Student: The target is a bacterial MarR family transcriptional regulator: MTNDEIPEDVKRLISDRIDSVAQLEAIVLLHASPEQEWRLETVASRLYVSPRDATELLAILRQRGLLVASGDTEVVYRYGPSSDELARTVDRLVETYKQRLIPITKLIHSKPSRNVQRFADAFIMRRDG

The starting nanobody, numbered sequentially along its chain, is: QVQLQESGGGLVQPGGSLRLSCSASGSGSRFGPMGWYRQALGKQRELVANINITGISYYIDSVKGRFTISRDNAKNMVYLQMNSLKPEDTAVYFCNAQLYRSVTSGEIDDYWGQGTQVTVSS

All structures and outcomes here are computed, with each replacement's effect inferred from the modelled interface rather than measured.

What does p.Ile53Gly do in the nanobody's CDR2?

Tutor: It is predicted to weaken binding. Ile53 packs against target Glu25, Leu47 and Tyr48, whereas glycine offers only a backbone hydrogen bond to Glu25. Nanobody Asn52 also loses its bond to Glu25. New contacts elsewhere apparently cannot make up for the missing side chain, so the starting design remains the template, the best so far on which each mutant is built.

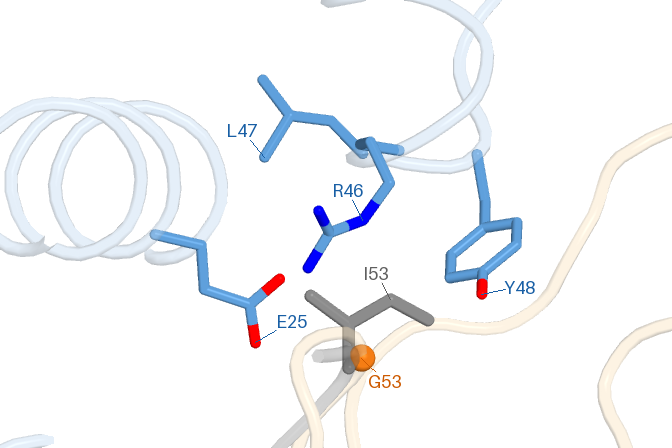
The p.Ile53Gly site with target Glu25, Leu47 and Tyr48, showing the old side chain in gray, the new residue in orange and the target in blue. Each close-up shows one of several predicted models, with close polar atoms joined by dashes; only those that persist from model to model count as bonds in the text.

Student: And p.Arg30Gly, in CDR1?

Tutor: This is predicted to be neutral. Arg30 rests on target Tyr48 and hydrogen-bonds to its backbone, while glycine makes no lasting contact. Those interactions seem dispensable, and the template stays.

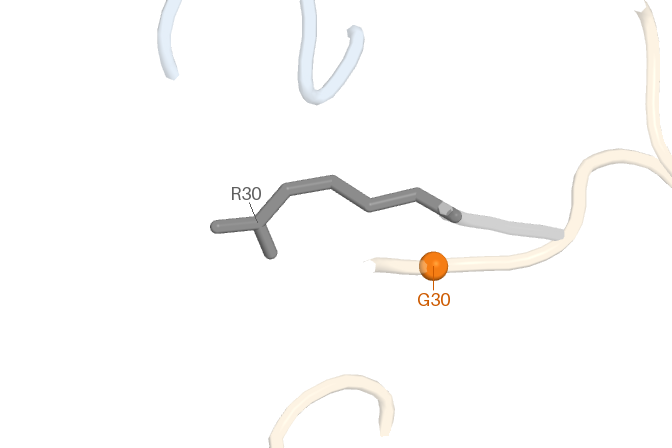
The p.Arg30Gly site, with the old nanobody overlaid on the new pose and no target residue near enough to draw.

Student: What about p.Arg101Tyr/p.Ser102Arg in CDR3?

Tutor: Predicted affinity hardly moves, so neither is kept. Position 101 has no consistent target contact with either side chain. Ser102 grazes target Ser20, and arginine merely adds a brush with Asn115.

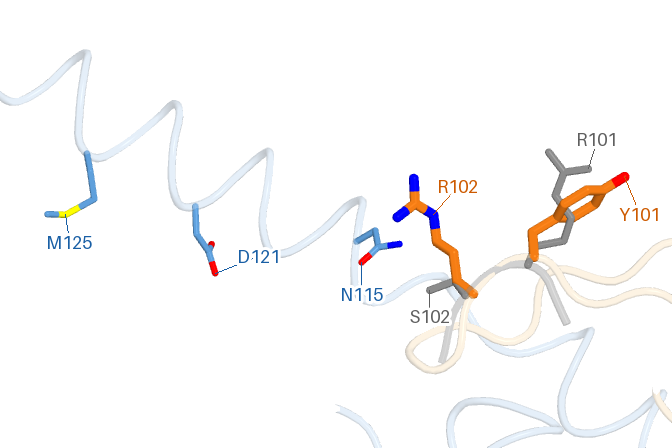
The p.Arg101Tyr/p.Ser102Arg sites with target Asn115, Asp121 and Met125.

Student: How does p.Arg30Leu fare?

Tutor: It is computed to be neutral and is not adopted. Leucine trades the hydrogen bond for nonpolar contact with target Tyr48 and Val49, while nanobody Ile108 leaves target His109. Position 30 appears not to need its charge.

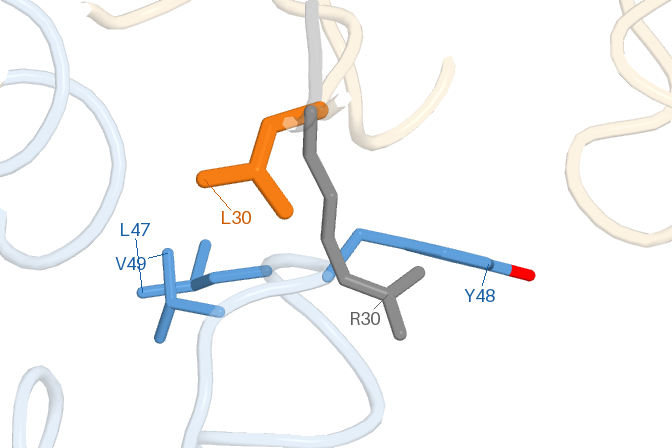
The p.Arg30Leu site with target Leu47, Tyr48 and Val49.

Student: What happens with p.Ile53His?

Tutor: Predicted affinity decreases sharply, and the template stands. The mutant has no reliable modelled pose, so its contacts cannot explain the drop. A rigid ring may fit poorly where isoleucine meets target Glu25, Leu47 and Tyr48, but that is conjecture.

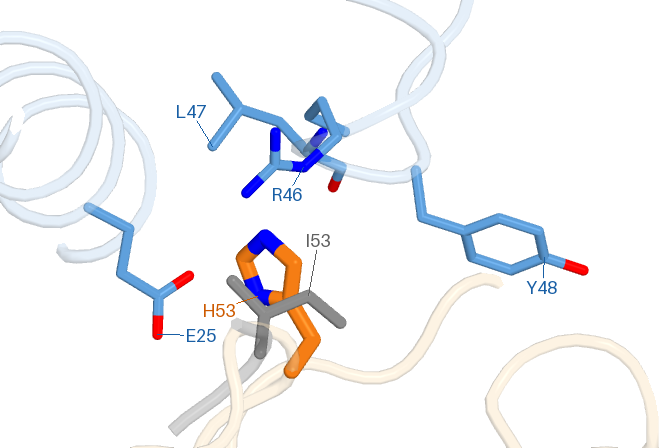
The p.Ile53His site with target Glu25, Leu47 and Tyr48.

Student: And p.Ser105Thr, in CDR3?

Tutor: It is predicted to be neutral, leaving the template as it is. Both residues only skim target Asp19, Ser20 and Ser113, and threonine also grazes Asn115. The extra methyl group seems to find little to pack against.

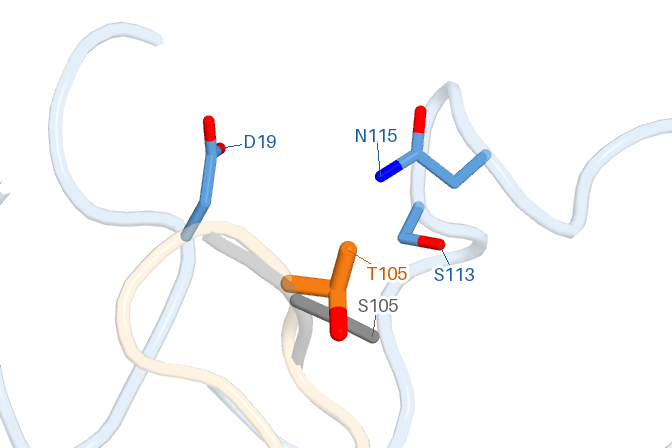
The p.Ser105Thr site with target Asp19, Ser113 and Asn115.

Student: What does p.Thr54Trp do in CDR2?

Tutor: It is computed to be unfavorable and is dropped. Threonine scarcely reaches target Leu29 and Arg46, while tryptophan lies against Glu25, Val28, Leu29 and Leu47. However, nanobody Pro33 loses target Leu101, and nanobody Asn52 loses its bond to Glu25. The large ring may gain its contacts by displacing its neighbors.

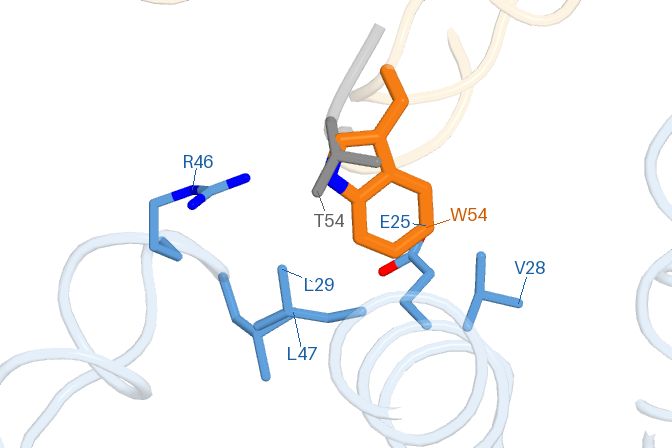
The p.Thr54Trp site with target Glu25, Val28, Leu29 and Leu47.

Student: How about p.Asn52Ser/p.Tyr58Arg, both in CDR2?

Tutor: Together they are predicted to be neutral, so the template holds. Ser52 keeps asparagine's contact with target Tyr97 but gives up Glu25, which nanobody Thr54 now bonds. Tyr58 leans on target Gln99; arginine bonds to that residue's backbone but brings its positive charge near target Arg100. Gains and losses, including some further away, may cancel.

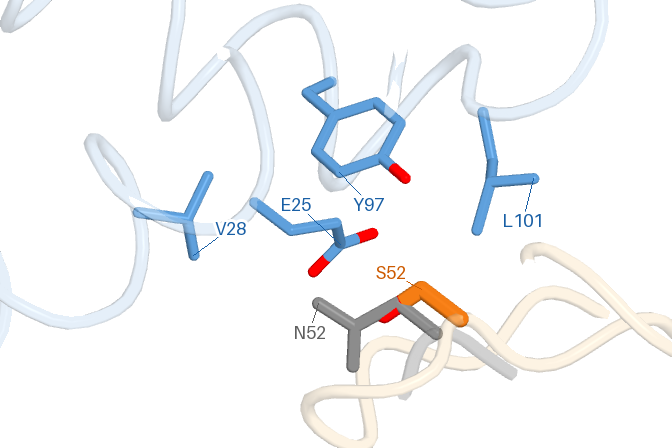
The p.Asn52Ser site with target Glu25, Val28, Tyr97 and Leu101.

Student: What follows from p.Val103Pro in CDR3?

Tutor: Predicted affinity decreases, so valine stays. Proline retains the backbone hydrogen bonds to target Ser20 and Gln23 and the packing on Asp53, Glu56 and Leu57, but loses Ala22. Branched valine probably fills this spot better, and proline may also constrain the loop.

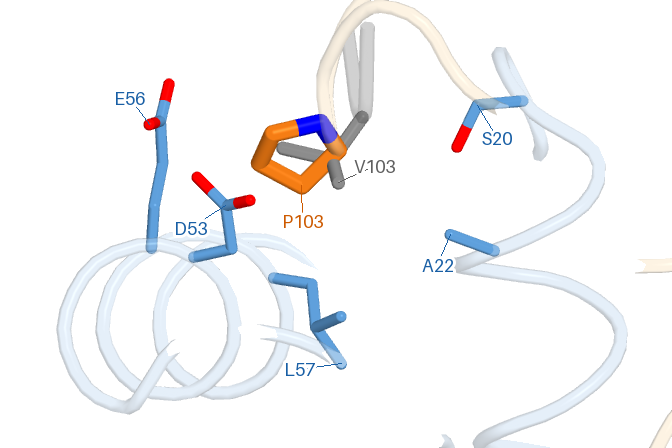
The p.Val103Pro site with target Ser20, Ala22, Asp53, Glu56 and Leu57.

Student: And p.Arg30Gly/p.Tyr100Phe?

Tutor: The pair is computed to be neutral and is not retained. Gly30 only brushes target Tyr48. In CDR3, Phe100 covers target Val21 and Ala22 as tyrosine does, and adds Val49. Since the glycine alone is also neutral, the ring seems to suffice here without its hydroxyl.

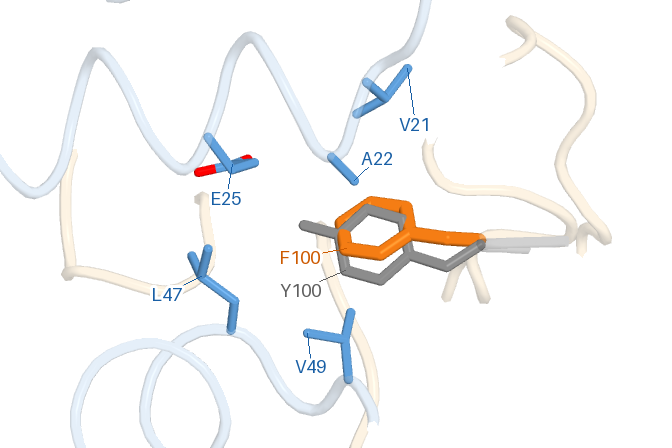
The p.Tyr100Phe site with target Val21, Ala22 and Val49.

Student: What about p.Ile53Arg?

Tutor: This is predicted to be deleterious, and Ile53 remains. Arginine keeps target Tyr48 but loses Leu47 and Glu25, forming no salt bridge with the latter. Nanobody Asn52 and framework Asn73 also lose target Tyr97 and Tyr48, respectively. The side chain may simply be too long.

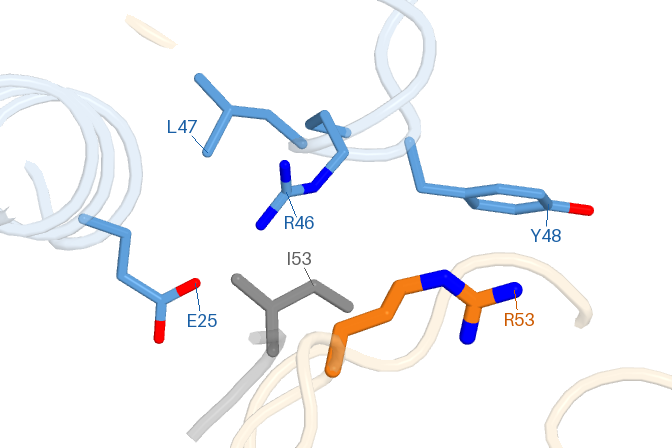
The p.Ile53Arg site with target Glu25, Leu47 and Tyr48.

Student: How does p.Arg30Lys compare?

Tutor: Predicted affinity is essentially unchanged, as is the template. Lysine still lies on target Tyr48 without bonding to its backbone, again suggesting that this bond contributes little.

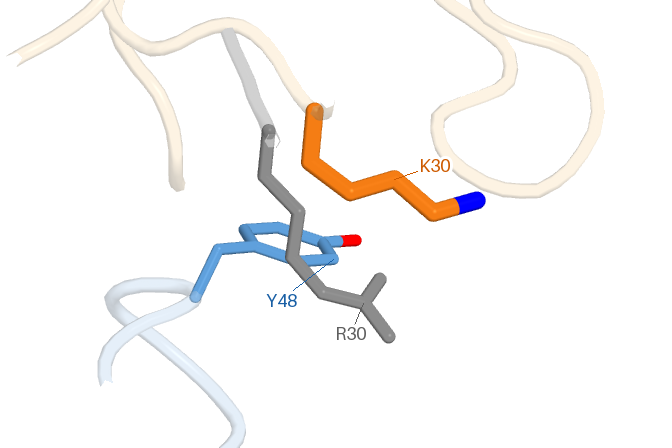
The p.Arg30Lys site with target Tyr48, the old nanobody overlaid on the new pose.

Student: What does p.Asn52Asp/p.Tyr58Phe do?

Tutor: It is predicted to strengthen binding and becomes the template. Where Asn52 bonds to target Glu25, Asp52 bonds to Tyr97, whose hydroxyl suits a carboxylate. Phe58 keeps the contact with target Gln99. Nanobody Ile56 gains Tyr97, while nanobody Tyr100 loses target Val21. Closer engagement of Tyr97 may explain the gain, but neither replacement appears alone, so neither can take the credit.

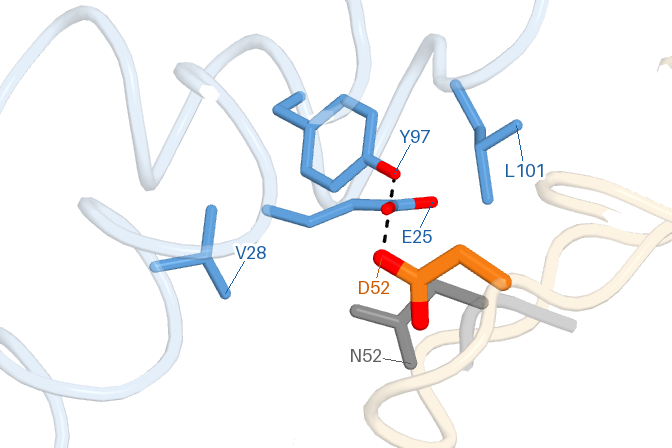
The p.Asn52Asp site with target Glu25, Val28, Tyr97 and Leu101.

Student: And p.Arg30Pro on that template?

Tutor: It is computed to be unfavorable, so Arg30 stays. Arginine now packs on target Tyr48 and Val49, proline only on Tyr48. Because glycine is tolerated on the earlier template with almost no contact, proline's restriction of the CDR1 backbone is a likelier cause than lost packing.

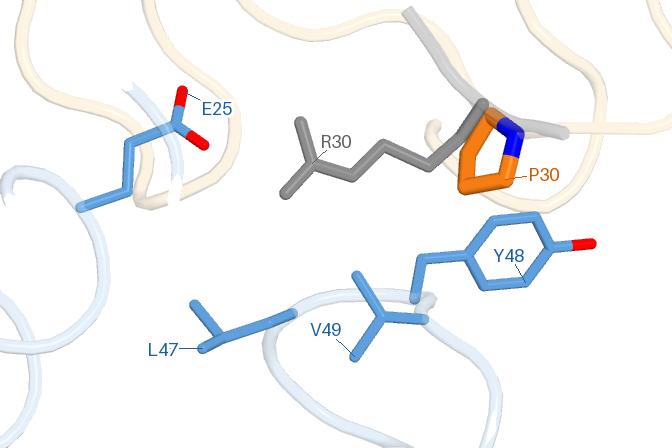
The p.Arg30Pro site with target Leu47, Tyr48 and Val49.

Student: What happens with p.Ile53Asn?

Tutor: It is predicted to be neutral, and the template keeps isoleucine. Asparagine loses target Tyr48, but still packs on Glu25 and Leu47 and hydrogen-bonds to Glu25 and the Leu47 backbone. Being near isoleucine in size, unlike glycine, histidine or arginine, it may fit well enough for polar bonds to compensate.

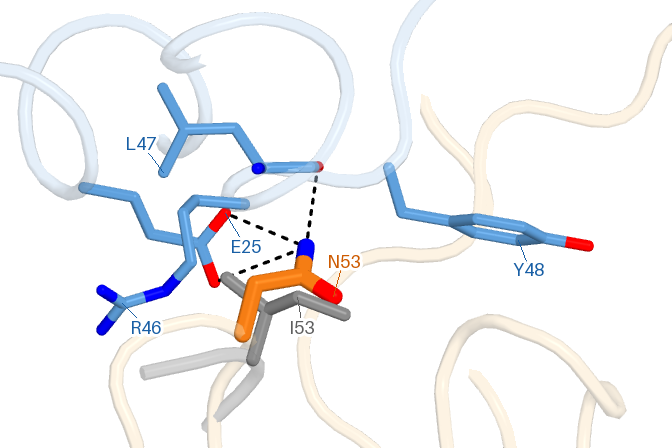
The p.Ile53Asn site with target Glu25, Leu47 and Tyr48.

Student: How about p.Pro33Asp, in CDR1?

Tutor: That is predicted to weaken binding and is discarded. Proline sits against target Val21 and Leu101. Aspartate loses both and places a negative charge near target Glu25, so repulsion probably compounds the loss of nonpolar contact, even though nanobody Tyr100 regains Val21.

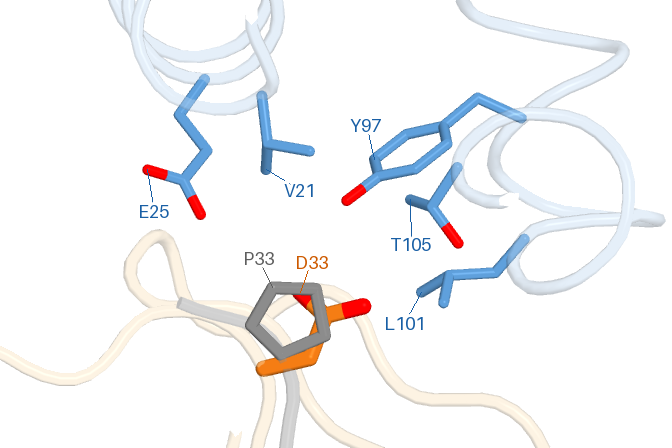
The p.Pro33Asp site with target Val21, Glu25 and Leu101.

Student: What does p.Thr104Phe do in CDR3?

Tutor: Predicted affinity increases, making this mutant the template. In the preceding template, threonine packs only on target Glu56; phenylalanine also reaches Ile60, a plausible hydrophobic partner for its ring. Other contacts shift too, including nanobody Pro33 leaving target Val21 for Ile102 and Thr105, so the gain may not be purely local.

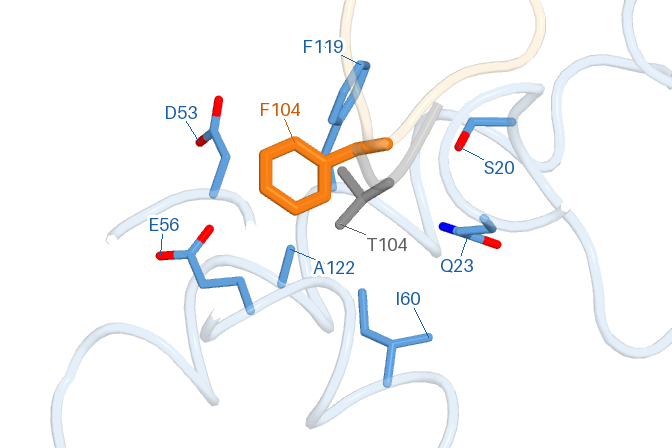
The p.Thr104Phe site with target Gln23, Glu56, Ile60 and Phe119.

Student: And p.Pro33Leu?

Tutor: It is predicted to be beneficial and is carried forward. Leucine meets the same target residues as proline: Leu101, Ile102 and Thr105. Nanobody Ile108 gains target Val21, while nanobody Gln98 loses its bond to Thr105. These contacts do not settle the cause, but leucine may fill the largely nonpolar patch more fully, consistent with aspartate's poor showing.

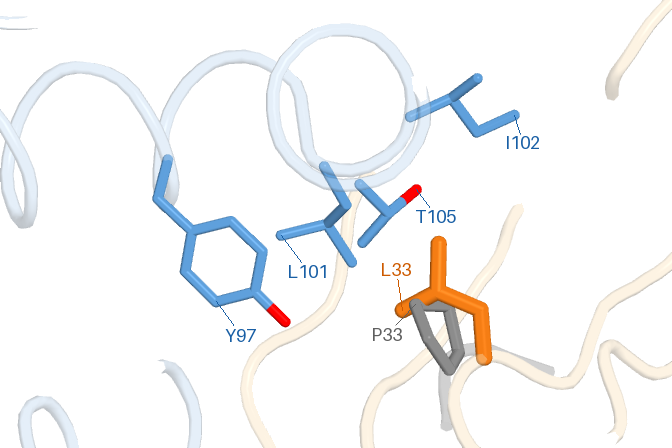
The p.Pro33Leu site with target Tyr97, Leu101, Ile102 and Thr105.

Student: Which design is best overall?

Tutor: The one carrying p.Pro33Leu/p.Asn52Asp/p.Tyr58Phe/p.Thr104Phe. Its modelled interface is confident, and it is predicted to bind much more strongly than the starting nanobody. Its sequence is: QVQLQESGGGLVQPGGSLRLSCSASGSGSRFGLMGWYRQALGKQRELVANIDITGISFYIDSVKGRFTISRDNAKNMVYLQMNSLKPEDTAVYFCNAQLYRSVFSGEIDDYWGQGTQVTVSS

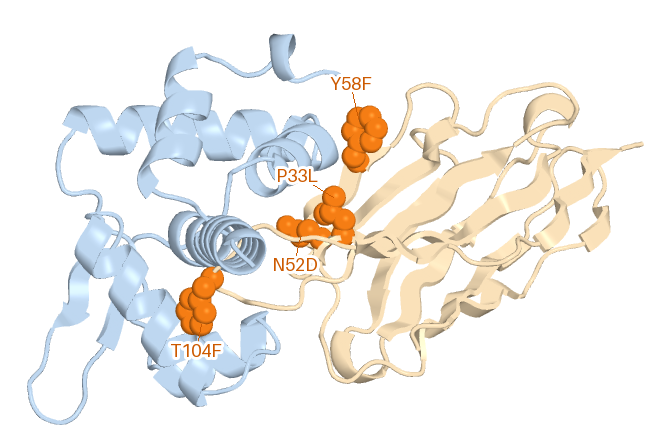
The final complex, with the target in pale blue, the nanobody in pale orange and the changed side chains as orange spheres.

Student: So what does this target want from a binder?

Tutor: The predictions favor well-fitted hydrophobic side chains: leucine at nanobody position 33 against target Leu101, Ile102 and Thr105, valine at 103 against Ala22, and phenylalanine at 104 against Glu56 and Ile60. Position 53 suits a medium-sized residue, isoleucine or asparagine, beside target Glu25 and Leu47. Nanobody Asp52 and Phe58 are favored as a pair, facing target Tyr97 and Gln99. Either tyrosine or phenylalanine at 100 can cover target Val21 and Ala22, while positions 30, 101, 102 and 105 tolerate some variation.

The predictions disfavor aspartate at 33, proline at 30 or 103, tryptophan at 54, and glycine, arginine or especially histidine at 53. Added contacts appear to help only when the surrounding interface can accommodate them.